The target is a polysaccharide biosynthesis domain-containing protein from Opisthokonta.

Target sequence: MDPKFLKLTKLDEKIYSTFRETFKELDIKLLKPDDLKSDEAKETWRPFCNQFEGLIEDFNYGTLLRLDCEKDYTEENTIFATRVQFFAVEIARNREGYNNTVFMSKSSKS

Starting nanobody, numbered sequentially along the chain: QVQLQESGGGLVQAGGSLRLSCAASGTILSGAAMGWYRQAPGKEREFVAAIDFDGATIYADSVKGRFTISRDNAKNTVYLQMNSLKPEDTAVYYCAVWRISPSSNDLEYYWGQGTQVTVSS

Modelled complex:
């Protein structure tokens, strides 16, 4: 299935619109660890993720998120992220055409 | 709070195999990644393997091709199959799940009590 039509959550539209409103220029093709883990990034990500408490199951538990969307899961290409961070990045990757070549590696309905 | 209990450790000859289990209780973790770390005497705890909610896996380079992580969400359990064991694999093995604190945004690990694996030469 074309990644642009994948639904990852019941809230995909809300997650995506809020994500790109908040992170207008974040490069999701190749994430840097500091994009998620710097003190500056955490100050933006924290309120973003917290708005989904009670809406996304296990919203603040850790998941595996690929840094480079064109590579597979390896220790070097993976960062621990919240479930909300994972959905935000992967929904955006799917819709913006970045997952066409690695299409099934991480996608699932939650 | 989540509680993690490891089992399956023991003494094994080099080249042998062991299968570790980690049962989680106290909450359902089907949406979370789970993993294994290990700590040898006098060394820092180091990453071994992790498996995500949808089955994606990562491994430390030192165990690739020898260790396999898997999970059974119906039993809320994660496994580590360890093949071709070497004396360097001797350590206490810890199961882990982690979360990111909503208030501090810091990574917080929930650990089991550990299970000893000893590989004799």
């Amino acid at each position: 299935m074309d990644p642009k039509f994948l639904k990852l959550t019941k809230l995909d539209e809300k997650i995506y619109s809020t994500f790109r409103e908040t992170f207008k220029e974040l490069d999701i093709k190749l994430l840097k660890p500091d994009d998620l883990k710097s003190d500056e990034a955490k100050e933006t990500w924290r309120p973003f993720c917290n708005q989904f408490e009670g809406l996304i199951e296990d919203f603040n538990y850790g998941t595996l998120l690929r840094l480079d969307c064109e590579k597979d899961y390896t220790e070097e290409n993976t960062i621990f992220a919240t479930r909300v961070q994972f959905f935000a990045v992967e929904i955006a990757r799917n819709r913006e055409g970045y997952n066409n070549t690695v299409f099934m590696s991480k996608s699932s309905k939650s | 709070q989540v509680q993690l209990q490891e089992s399956g450790g023991g003494l094994v000859q080099a080249g042998g195999s062991l299968r570790l289990s980690c049962a989680a209780s106290g909450t359902i973790l089907s949406g979370a990644a789970m993993g294994w770390y290990r700590q040898a005497p006098g060394k820092e705890r180091e990453f071994v393997a992790a498996i995500d909610f949808d089955g994606a896996t990562i491994y430390a380079d030192s165990v690739k091709g020898r260790f396999t992580i898997s999970r059974d969400n119906a039993k809320n359990t994660v496994y580590l199959q360890m093949n071709s064991l070497k004396p360097e694999d001797t350590a206490v093995y810890y199961c882990a799940v982690w979360r990111i604190s909503p208030s501090s945004n810091d990574l917080e690990y929930y650990w089991g009590q550990g299970t000893q694996v000893t590989v004799s030469s």

All structures and outcomes below are computed predictions, and none has been confirmed by experiment.

## Trial 1: Arg99Leu

Binder Arg99, in CDR3, lies against target Tyr61. Replacing it with leucine is predicted to be advantageous, and this variant becomes the parent sequence, the best so far. Leucine keeps the contact while the binder shifts, bringing its Ala33 and Ala50 onto target Phe80. A compact nonpolar side chain may suit the tyrosine ring better than a long, charged one.

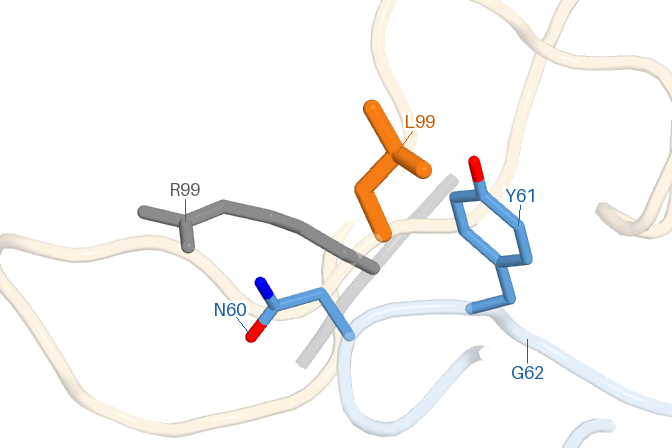
Arg99Leu beside target Asn60, Tyr61 and Gly62, with the old side chain gray, the new one orange and target residues blue. The close-ups each come from a single predicted structure, whose polar contacts are dashed; the text follows the consensus of the predictions, so the two can differ.

## Trial 2: Ala32Asn

In CDR1, binder Ala32 also touches target Tyr61. The edit to asparagine is predicted to be strongly damaging. Asn32 still meets the ring, but binder Ile100 and Leu107 lose contacts with target Phe59 and Gly62. A larger, polar group probably fits poorly here.

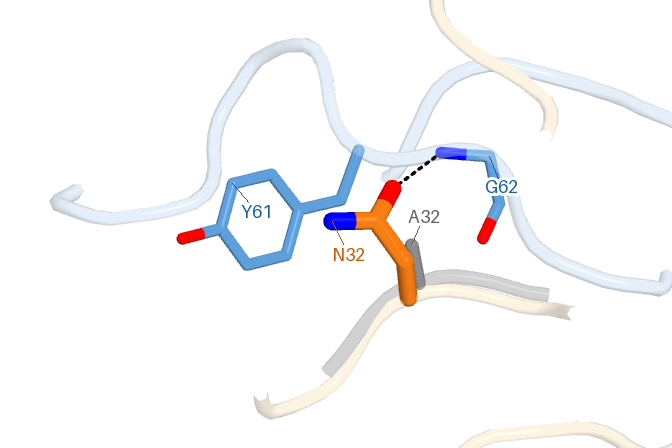
Ala32Asn beside target Tyr61 and Gly62.

## Trial 3: Ala32Asp

The same binder alanine, against target Tyr61, now becomes aspartate. This is predicted to be severely damaging, and no reliable binding arrangement emerges. Both replacements add size and polarity, so either could be responsible, and partly burying a charge would add a further cost.

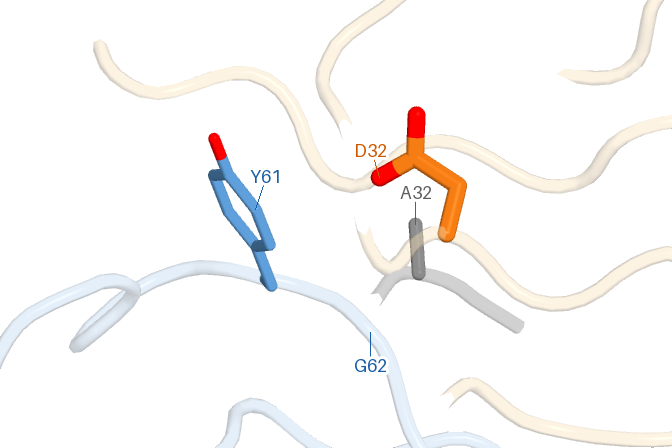
Ala32Asp near target Tyr61 and Gly62.

## Trial 4: Ala33Leu, Ile58Val and Ser104Thr

Binder Ala33 touches target Phe80 and forms a backbone hydrogen bond with Gly62. Binder Ile58 rests on target Leu64, Tyr73, Thr74, Glu75 and Thr78, while binder Ser104 grazes target Arg46.

Together the edits are predicted to be advantageous, and all three enter the parent sequence. Leu33 gives up the hydrogen bond but spreads across target Gly62, Thr63, Leu64 and Phe80. Val58 loses only Glu75, and Thr104 remains peripheral. Fuller hydrophobic packing at 33 is a plausible reason, although no edit is tested alone.

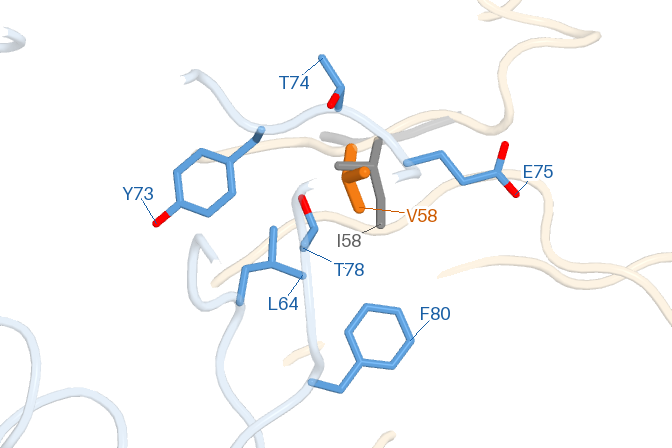
Ile58Val among target Leu64, Tyr73, Thr74, Glu75, Thr78 and Phe80.

## Trial 5: Leu107Val

Binder Leu107, in CDR3, covers target Gly62, Phe80 and Ala81. Shortening it to valine is predicted to be highly damaging. Val107 has no lasting contact with the target, and the backbone hydrogen bond between binder Trp98 and target Gly62 disappears. Leucine's extra reach appears necessary to fill this site.

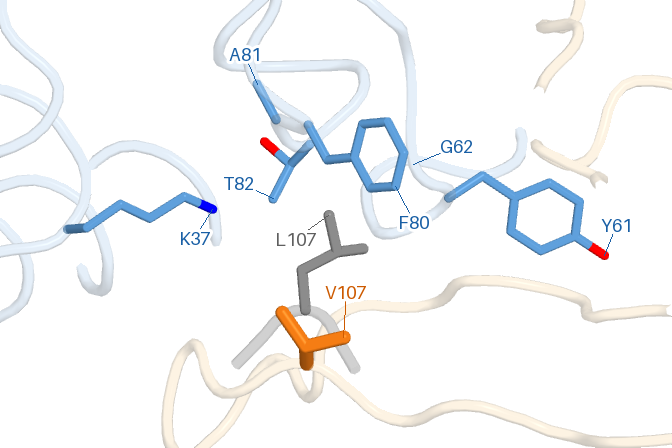
Leu107Val near target Gly62, Phe80 and Ala81.

## Trial 6: Gly31Phe

The backbone of binder Gly31 hydrogen-bonds to target Arg83. A phenylalanine here is predicted to be strongly damaging. Its ring reaches target Tyr61, but the hydrogen bond is lost and binder Phe53 leaves target Thr63, Arg83 and Phe86. Accommodating the rigid ring may displace the neighboring loop.

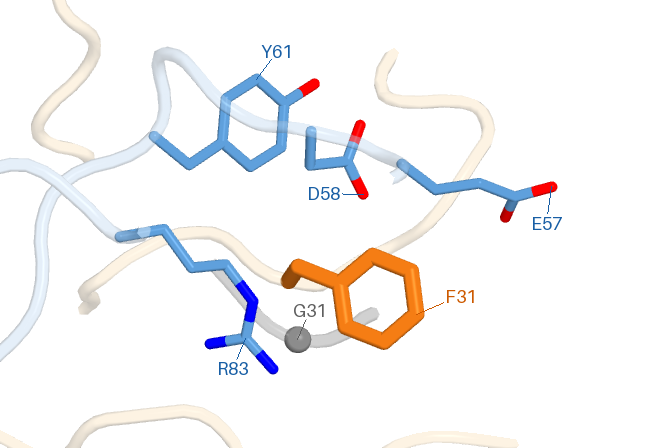
Gly31Phe with target Glu57, Asp58, Tyr61 and Arg83.

## Trial 7: Val58Phe

Binder Val58 sits among target Leu64, Tyr73, Thr74 and Thr78. Enlarging it to phenylalanine is predicted to be severely damaging, and the complex can no longer be modelled reliably. Since isoleucine and valine both fit, the site probably lacks room for a ring.

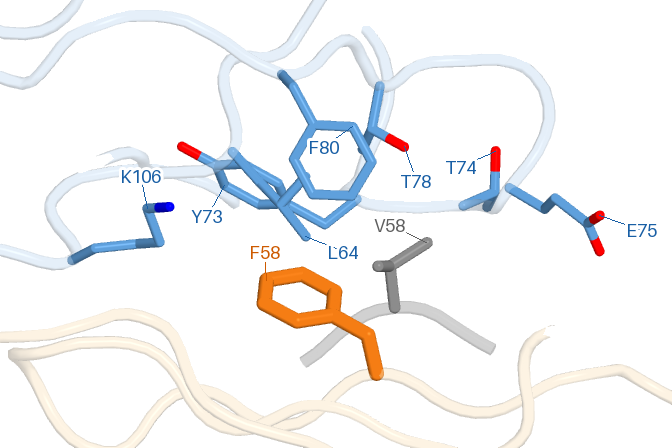
Val58Phe near target Leu64, Tyr73, Thr74 and Thr78.

## Trial 8: Ala56Ile and Trp98Ala

Binder Ala56 touches target Tyr73, while binder Trp98 lies on target Phe80 and pairs its backbone with Gly62. The combination is predicted to be damaging. Ile56 adds a contact with target Leu64, whereas Ala98 keeps the backbone bond but cannot reach Phe80. That lost packing may be the cost, though this trial cannot separate the edits.

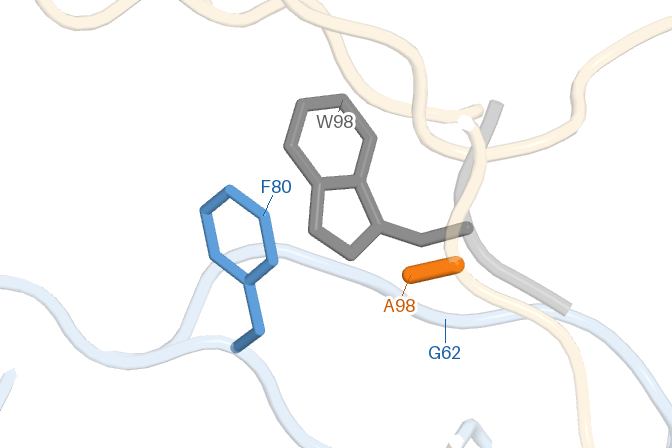
Trp98Ala beside target Gly62 and Phe80.

## Trial 9: Ile28Thr and Leu33Val

Binder Ile28 hydrogen-bonds through its backbone to target Tyr61, and binder Leu33 spans target Gly62, Thr63, Leu64 and Phe80. These edits are predicted to be very damaging together. The binder shifts, Thr28 loses regular contact with the target, and Val33 falls short of Leu64. Either smaller side chain could have unsettled CDR1.

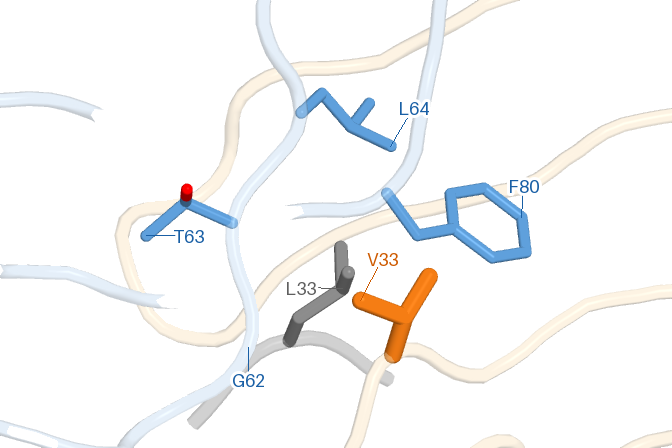
Leu33Val with target Gly62, Thr63, Leu64 and Phe80.

## Trial 10: Asp52Ser

In CDR2, binder Asp52 touches target Thr63 and Leu64 and hydrogen-bonds to the Leu64 backbone. Serine is predicted to be tolerated, with essentially no change, and the parent sequence keeps aspartate. Ser52 retains only the packing against Leu64. The lost hydrogen bond may contribute little beyond repaying the cost of removing water from the carboxylate.

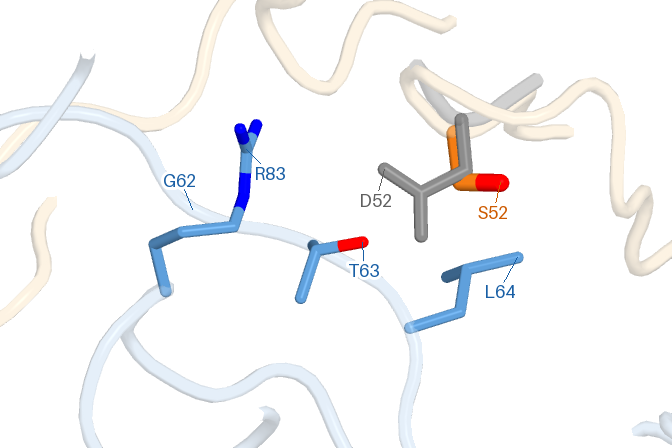
Asp52Ser with target Gly62, Thr63, Leu64 and Arg83.

## Trial 11: Gly31Arg and Asp54Arg

Binder Gly31 offers only its backbone bond to target Arg83, and binder Asp54 has no persistent partner. Placing arginine at both is predicted to be advantageous, and the pair joins the parent sequence.

Arg31 preserves the backbone bond, lies against target Tyr61 and forms salt bridges with Glu57 and Asp58. Unlike phenylalanine, it is flexible and complements these acidic residues. Arg54 hydrogen-bonds to target Tyr73 and the Leu64 backbone and rests on Phe86. Either arginine, or both, could explain the gain.

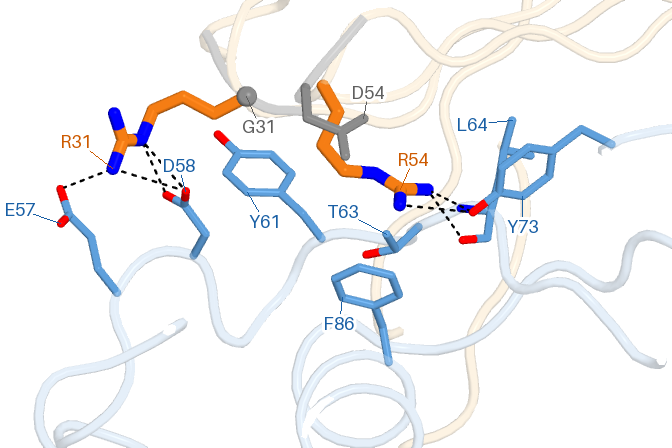
Gly31Arg and Asp54Arg with target Glu57, Asp58, Tyr61, Leu64, Tyr73 and Phe86.

## Trial 12: Leu33Tyr and Leu99His

Binder Leu33 covers target Gly62, Thr63, Leu64 and Phe80, and binder Leu99 leans on target Tyr61. Exchanging both is predicted to be strongly damaging. Tyr33 keeps the same partners, but His99 leaves Tyr61 and only brushes target Asn60. Binder Trp98 also loses its backbone bond to Gly62. Crowding at 33 and lost packing at 99 are both possible causes.

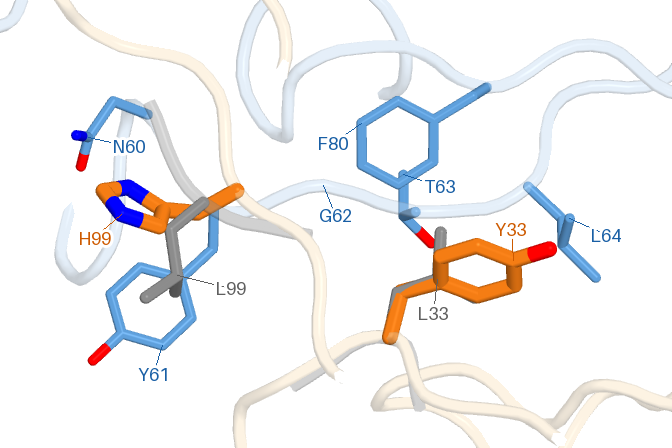
Leu33Tyr and Leu99His with target Asn60 through Leu64 and Phe80.

## Trial 13: Leu33Gln and Trp98Arg

Binder Leu33 and Trp98 both meet target Gly62 and Phe80, with Leu33 also touching Thr63 and Leu64. The double edit is predicted to be damaging. Both new residues keep all those partners, so lost contacts do not explain the result. Polar or charged groups are probably a poorer match for this largely nonpolar patch.

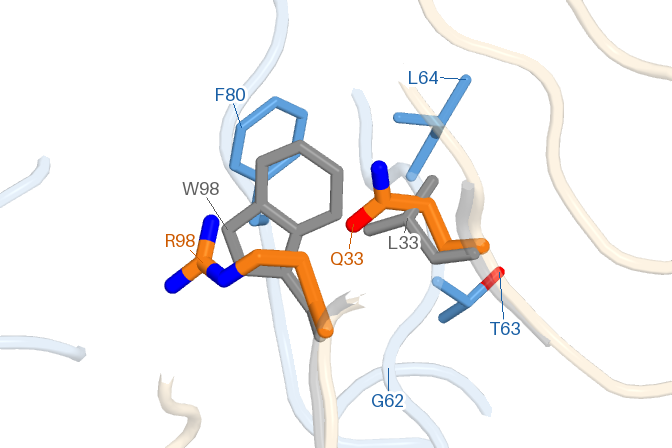
Leu33Gln and Trp98Arg with target Gly62, Thr63, Leu64 and Phe80.

## Trial 14: Ala56Ile

Binder Ala56, which touches target Tyr73, is now edited alone. Isoleucine is predicted to be tolerated, without a clear gain, and is not carried forward. It again reaches target Leu64, while binder Asp52 and Asp106 each lose a packing contact. Although the parent sequence has since changed, this points to Trp98Ala as the likelier source of damage in trial 8.

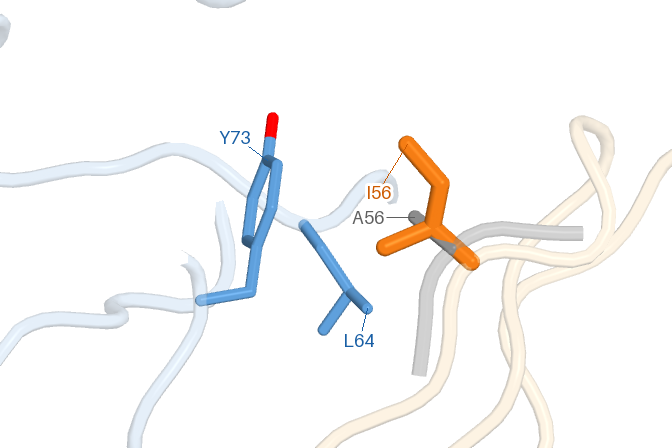
Ala56Ile beside target Leu64 and Tyr73.

## Trial 15: Phe53Tyr

Binder Phe53 nestles against target Thr63, Arg83 and Phe86. Adding a hydroxyl is predicted to be tolerated, with little effect, so phenylalanine stays. Tyr53 has the same three partners, suggesting that the shared ring does the work.

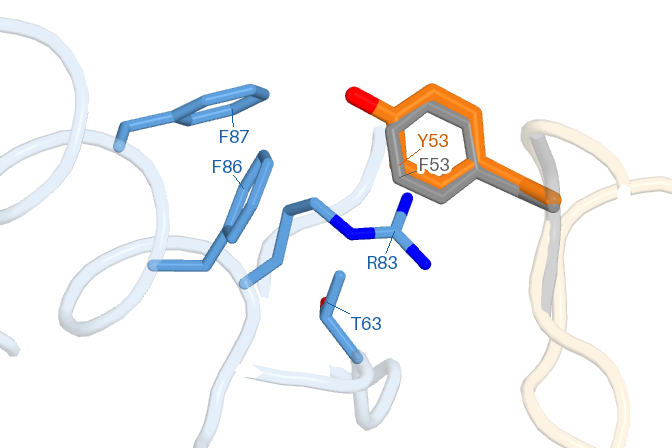
Phe53Tyr with target Thr63, Arg83, Phe86 and Phe87.

## Trial 16: Trp98Leu

Binder Trp98 contacts target Phe80 through its side chain and Gly62 through its backbone. The edit to leucine is predicted to be tolerated, but brings no benefit and is not retained. Leu98 preserves both interactions. Taken with the alanine and arginine variants, this suggests that a sizeable nonpolar side chain suffices, aromatic or not.

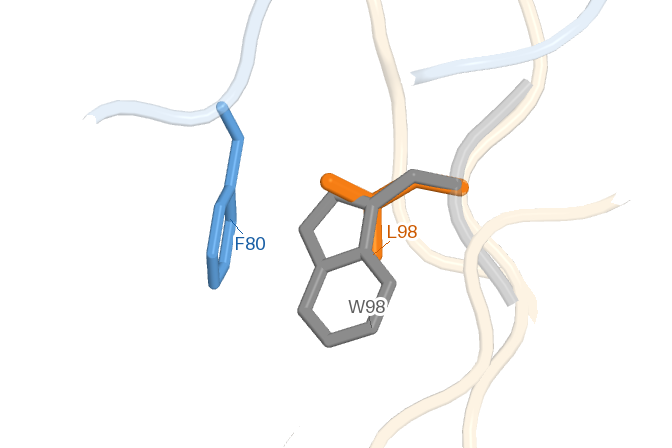
Trp98Leu beside target Phe80.

## Trial 17: Arg54Tyr

Binder Arg54 hydrogen-bonds to target Tyr73 and the Leu64 backbone and touches Phe86. Tyrosine is predicted to be highly damaging. It bonds instead to target Asp58 and Arg83, while binder Phe53 loses target Thr63 and Arg83. The ring probably competes with its neighbor, as well as giving up arginine's contacts.

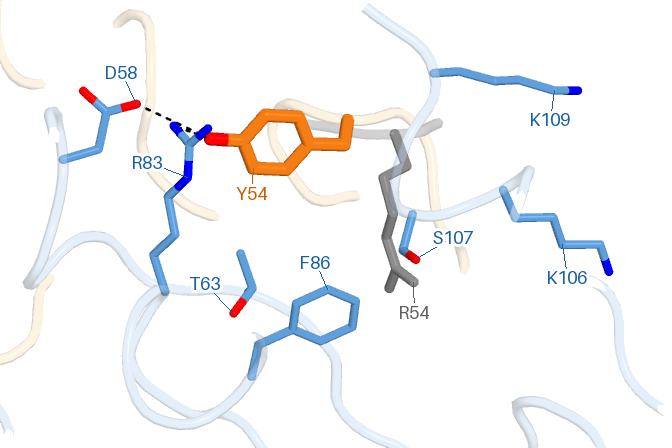
Arg54Tyr with target Asp58, Thr63, Arg83 and Phe86.

## The resulting design

The best design is the parent sequence from trial 11, carrying Gly31Arg, Ala33Leu, Asp54Arg, Ile58Val, Arg99Leu and Ser104Thr. Its interface is modelled with confidence and predicted to be much better than the starting one.

Final sequence: QVQLQESGGGLVQAGGSLRLSCAASGTILSRALMGWYRQAPGKEREFVAAIDFRGATVYADSVKGRFTISRDNAKNTVYLQMNSLKPEDTAVYYCAVWLISPSTNDLEYYWGQGTQVTVSS

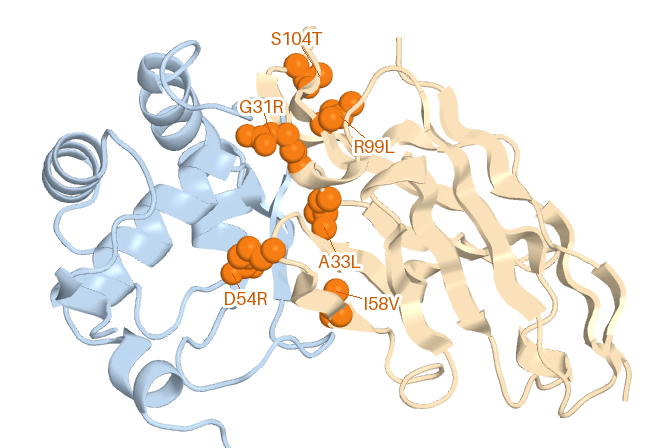
The final complex, with the target pale blue, the binder pale orange and side chains that differ from the start as orange spheres.

## What the target wants from a binder

The predictions favor a well-fitted nonpolar core over target Tyr61, Gly62, Leu64 and Phe80. On the binder, this means alanine at 32, leucine at 33, 99 and 107, and tryptophan or leucine at 98. The backbones of binder residues 98 and 100 pair with target Gly62 and Asn60. Alongside, binder position 58 suits valine or isoleucine, and 53 takes either phenylalanine or tyrosine.

Around this core, the predictions favor arginine at binder positions 31 and 54, the first facing target Glu57 and Asp58 and the second reaching Tyr73 and the Leu64 backbone. Binder Asp106 complements target Lys42 and Arg46, though it is never varied. Binder positions 52 and 56 allow some freedom.

The edits to avoid are aromatic rings at binder positions 31, 54 and 58, larger polar residues at 32 and a shorter side chain at 107. Paired edits also argue, less directly, against shrinking or adding polarity to positions 33 and 98.